Mutations in an antibody Fv designed against small ribosomal subunit protein bS16 from the Microgenomates group

Target sequence: MLKIKLAPHGKKGDIQYRIVVAEENSKITGRWIDHLGFYRPRTKELVVDESEVKRWISLGAQPTEKIRRLLKIH

Starting Fv (heavy chain H: and light chain L:, each numbered sequentially): VH: EVQLVESGGGLVQPGGSLRLSCAASGFNLLKYRIHWVRQAPGKGLEWVASIYKNIGKESYADSVKGRFTISADTSKNTAYLQMNSLRAEDTAVYYCARAELDEDGFDRGLAYWGQGTLVTVSS VL: DIQMTQSPSSLSASVGDRVTITCRASQSIGNYLAWYQQKPGKAPKLLIYSTSTLQSGVPSRFSGSRSGTDFTLTISSLQPEDFATYYCQQYVIRPLTFGQGTKVEIK

All structures and effects described here were predicted, and none rests on a binding measurement.

(1) L:V92L lengthened a CDR-L3 side chain that rested against target Phe38 and Val47. This design was predicted to underperform the parent sequence in binding the target and was discarded. It could not be placed reliably, but leucine may have fitted this hydrophobic strand surface less well than the compact valine.

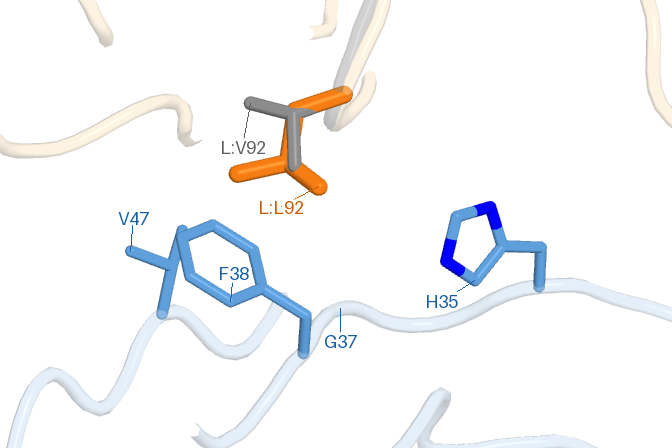
L:V92L overlaid on the parent pose near target Phe38 and Val47, with the old side chain gray, the new one orange and target residues blue. Throughout, dashed lines are the polar contacts of just the one model drawn; the description keeps to bonds found in a majority of the models.

(2) H:F106L/L:G30D/L:Y32H altered CDR-H3 and CDR-L1. H:Phe106 had packed against target Arg18, Val20, Trp32, Asp34 and His35, L:Tyr32 lay against His35 and Phe38, and L:Gly30 grazed Phe38. The mutations pushed predicted binding sharply downward and were dropped. No dependable pose emerged; shrinking the aromatic side chains plausibly removed packing surface, although no single mutation could be blamed.

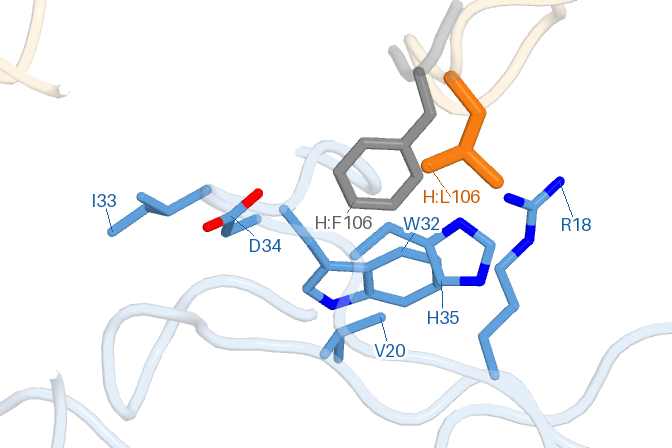
H:F106L overlaid on the parent pose near target Arg18, Val20, Trp32 and His35.

(3) H:D102L/L:V92M/L:I93M replaced a CDR-H3 aspartate paired with target Arg18, the valine on Phe38 and Val47, and an isoleucine on Val47 and Asp49. As a result, predicted affinity decreased, and the parent sequence was retained. The pose was uncertain, but leucine cannot form a salt bridge, and flexible methionines may have packed less snugly than the branched originals.

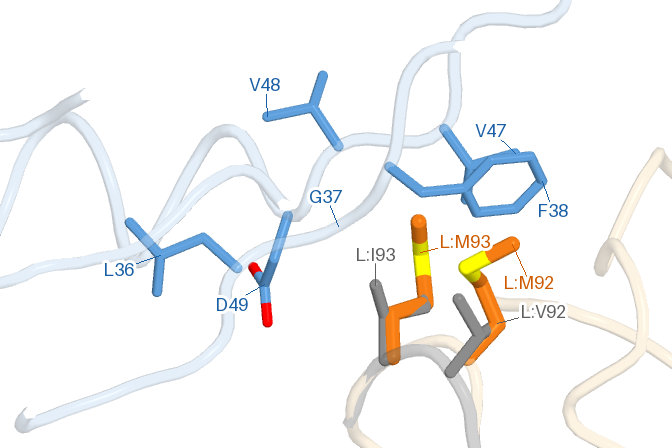
L:V92M/L:I93M overlaid on the parent pose near target Phe38, Val47 and Asp49.

(4) In H:L101Y/L:Y32F/L:R94I, H:Leu101 had no persistent target contact, L:Tyr32 touched target His35 and Phe38, and L:Arg94 formed a salt bridge with Asp34. The design fell far short of the parent sequence in predicted binding and was set aside. Its placement was unresolved. Losing the charge partner of Asp34 was a possible cause, inseparable from the other changes.

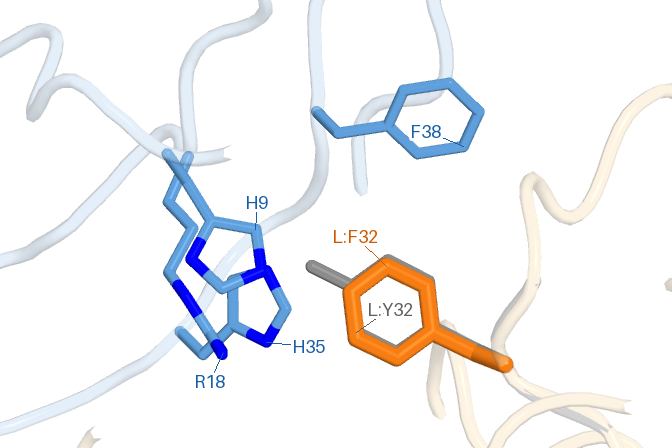
L:Y32F overlaid on the parent pose near target Arg18, His35 and Phe38.

(5) H:D104N/L:Y32L/L:V92L changed an aspartate that paired with target Arg18 and leaned on Trp32, together with the tyrosine and valine flanking Phe38. These mutations drove modelled binding downward and were not kept. No reliable pose was found. L:V92L had been unfavorable alone, so any added cost of losing the charge or the ring remained unclear.

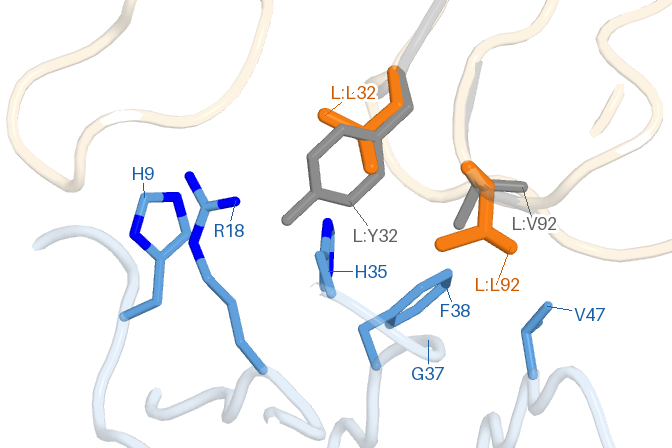
L:V92L/L:Y32L overlaid on the parent pose near target His35, Phe38 and Val47.

(6) H:D102E/H:D104Y/L:R94H altered the aspartates paired with target Arg18 and the arginine paired with Asp34. Computed affinity decreased as a result, and the parent sequence stood. The new contacts could not be established. Glutamate preserved the charge, but tyrosine and a mostly neutral histidine would be expected to forfeit salt bridges.

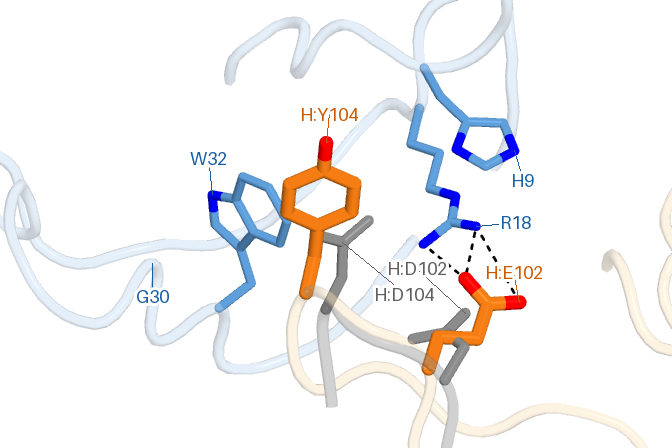
H:D104Y/H:D102E beside target His9, Arg18 and Trp32.

(7) H:Y52N shortened a CDR-H2 residue that only brushed target Ile33. The design was predicted to outperform the parent sequence and took its place. H:Asn52 made similarly marginal contact with Ile33, so the contacts did not explain the gain.

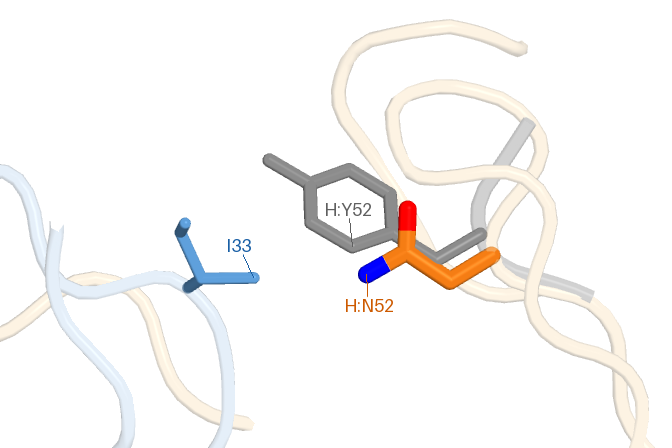
H:Y52N beside target Ile33.

(8) H:D102Q/L:S28A/L:Y32H replaced an aspartate paired with target Arg18, a CDR-L1 serine hydrogen-bonded to Glu45, and the tyrosine on His35 and Phe38. The combination pushed predicted binding steeply downward and was abandoned. No trustworthy pose resulted; removing a charge, a hydroxyl and some ring surface may have loosened several sites at once.

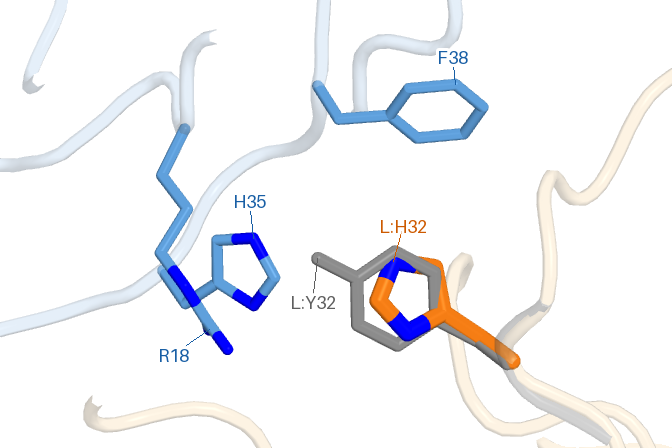
L:Y32H overlaid on the parent pose near target Arg18, His35 and Phe38.

(9) H:N54Y enlarged a CDR-H2 residue with no lasting target contact. Predicted affinity held about level, and the parent sequence was unchanged. H:Tyr54 packed against target Arg31, while H:Lys57 gained contact with Trp56 but lost a salt bridge to Asp34. These effects may have cancelled.

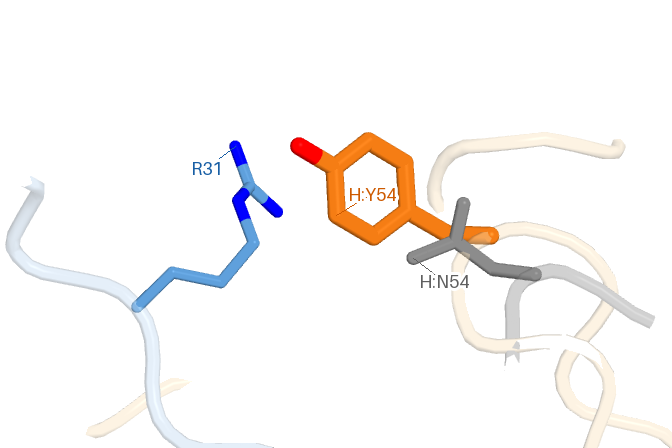
H:N54Y beside target Arg31.

(10) H:D104S shortened and neutralized the aspartate contacting target Arg18 and Trp32. This design underperformed the parent sequence in predicted binding and was discarded. Serine still touched Trp32 but lost the salt bridge, suggesting that the negative charge mattered more than the packing.

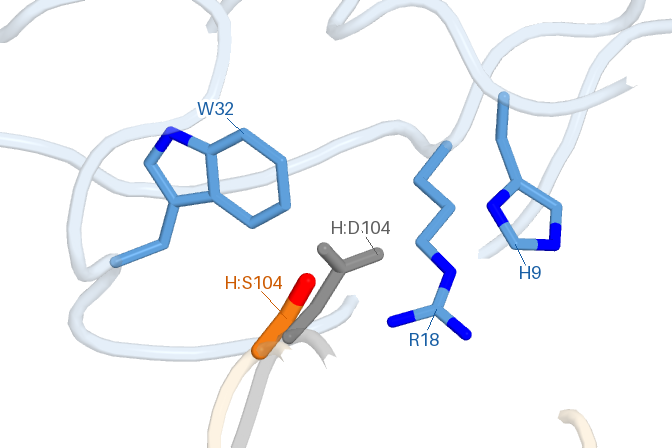
H:D104S beside target Arg18 and Trp32.

(11) H:K31N/H:N54Y/H:K57H altered CDR-H1 and CDR-H2. H:Lys31 and H:Asn54 had no stable target contacts, whereas H:Lys57 paired with target Asp34 and Glu52 but lay near the similarly charged Arg55. The mutations pushed predicted binding upward, and all entered the parent sequence. H:His57 hydrogen-bonded to Glu52 and Arg55 and packed against Trp56; H:Asn31 grazed Arg31, and H:Tyr54 made no steady contact. H:Arg33 also gained a salt bridge to Asp34, and H:Glu58 a backbone hydrogen bond to Arg55. Relief of repulsion at this target helix was a plausible reason, although H:K57H was not tested alone.

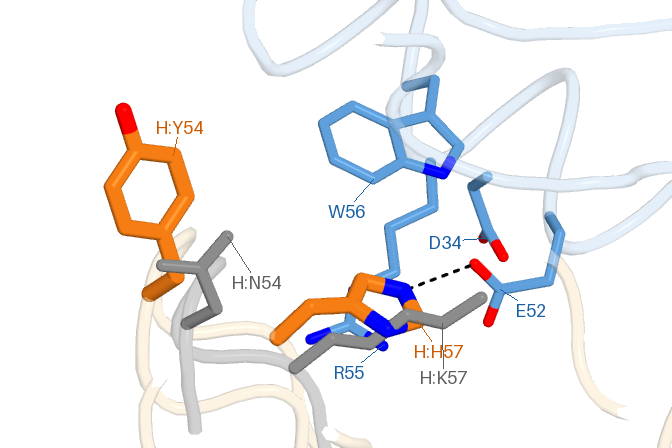
H:K57H/H:N54Y shown with target Asp34, Glu52, Arg55 and Trp56.

(12) In L:G30K/L:I93S/L:R94S, the glycine had skimmed target Phe38, the isoleucine had covered Val47 and Asp49, and the arginine had paired with Asp34. As a result of these mutations, predicted affinity dropped greatly, and none was kept. The pose was indeterminate, but small serines probably could replace neither the hydrophobic packing nor the salt bridge.

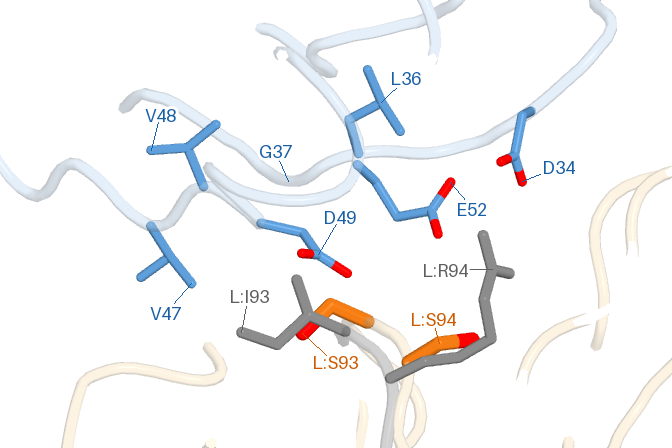
L:I93S/L:R94S overlaid on the parent pose near target Asp34, Val47 and Asp49.

(13) H:N31K/H:G56D/H:H57F reverted the asparagine grazing target Arg31, changed a glycine with no steady contact, and replaced the histidine on Glu52, Arg55 and Trp56. The design roughly matched the parent sequence in predicted binding and was not adopted. H:Lys31 and H:Asp56 made no persistent contacts, while H:Phe57 packed against Arg55, Trp56 and Leu59. L:Tyr32 gained a hydrogen bond to His35, but H:Arg33 lost its bridge to Asp34 and L:Ile93 left Val47. Ring packing may have compensated for the histidine's hydrogen bonds.

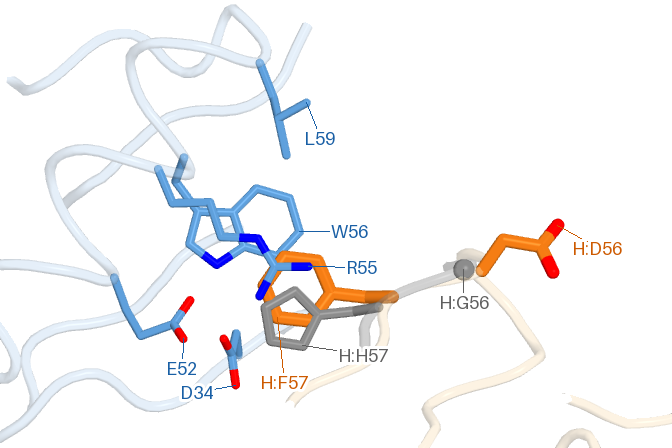
H:H57F/H:G56D shown with target Arg55, Trp56 and Leu59.

(14) H:D104S was tested in the updated parent sequence, where the aspartate still contacted target Arg18 and Trp32. It pushed computed binding downward and was dropped. Serine packed against Trp32, and their backbones hydrogen-bonded, but this apparently did not offset the missing salt bridge. Contacts from H:His57 to Arg55 (a hydrogen bond), L:Tyr32 to Arg18 and L:Ile93 to Val47 (both packing) were also lost.

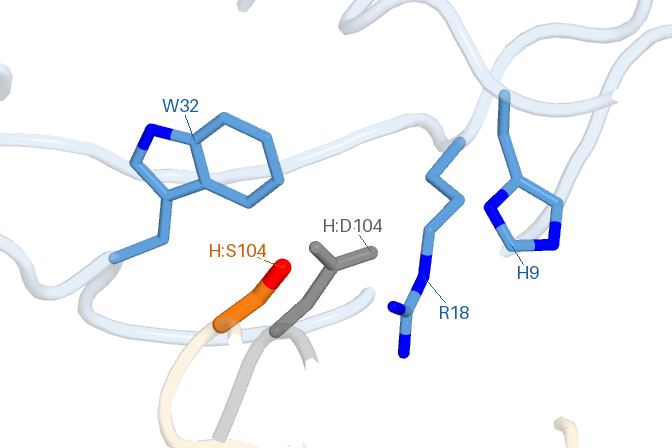
H:D104S shown with target His9, Arg18 and Trp32.

(15) H:F106Y/L:V92L/L:I93S changed the phenylalanine set among target Arg18, Val20, Trp32, Asp34 and His35, and the CDR-L3 pair spanning Phe38, Val47 and Asp49. Predicted affinity decreased greatly as a result, and the parent sequence remained. H:Tyr106 gained Ile33 but lost Trp32 and Asp34, L:Leu92 additionally reached Gly37, and L:Ser93 touched only Asp49. H:Asp104 also lost its packing on Trp32, and L:Tyr32 on Arg18. The added hydroxyl may have displaced the ring, although the light-chain mutations could also account for the decline.

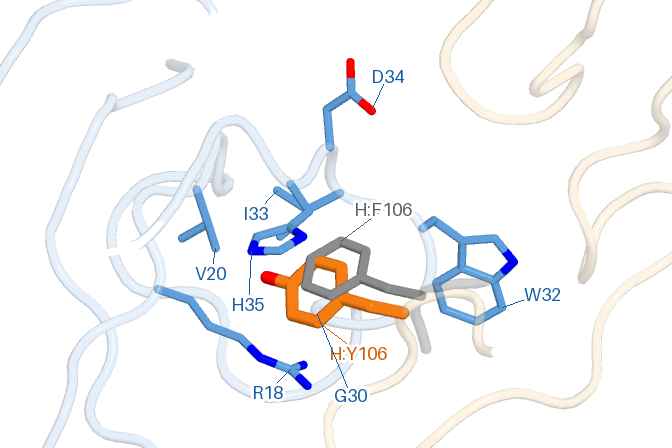
H:F106Y beside target Arg18, Val20, Trp32, Ile33 and His35.

Design 11, carrying H:K31N/H:Y52N/H:N54Y/H:K57H, was the best overall. It was predicted to bind far better than the starting Fv, with a moderately confident interface.

Final sequence: VH: EVQLVESGGGLVQPGGSLRLSCAASGFNLLNYRIHWVRQAPGKGLEWVASINKYIGHESYADSVKGRFTISADTSKNTAYLQMNSLRAEDTAVYYCARAELDEDGFDRGLAYWGQGTLVTVSS VL: DIQMTQSPSSLSASVGDRVTITCRASQSIGNYLAWYQQKPGKAPKLLIYSTSTLQSGVPSRFSGSRSGTDFTLTISSLQPEDFATYYCQQYVIRPLTFGQGTKVEIK

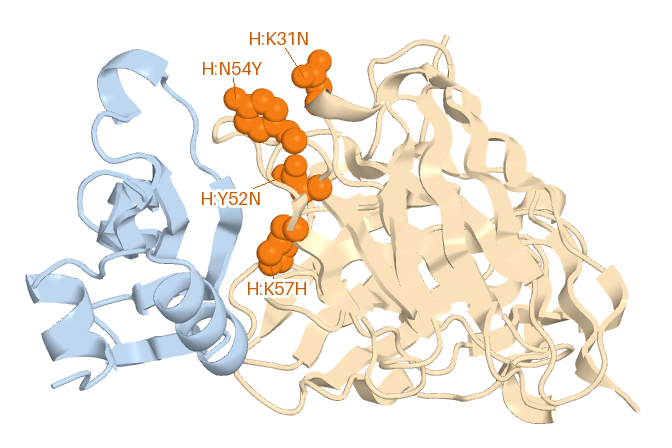
The final complex, with the target pale blue, the binder pale orange and side chains differing from the start as orange spheres.

The predictions favored acidic H:Asp102 and H:Asp104 at target Arg18, basic H:Arg33 and L:Arg94 at Asp34, and L:Ser28 and L:Arg66 as polar partners of Glu45. Packing came from H:Phe106 among Val20, Trp32 and His35, L:Tyr32 at His35 and Phe38, and branched hydrophobic residues: L:Val92 and L:Ile93 around Val47, and H:Ile55 at Ile33 and Trp56. In CDR-H2, the preferred designs had asparagine at H:52 and a largely uncharged ring at H:57, facing the Glu52–Trp56 helix. The predictions argued most directly against replacing H:Asp104 with serine or enlarging L:Val92. Other designs that removed CDR3 salt bridges or altered H:Phe106 or L:Tyr32 also fared worse, though only as combined mutations.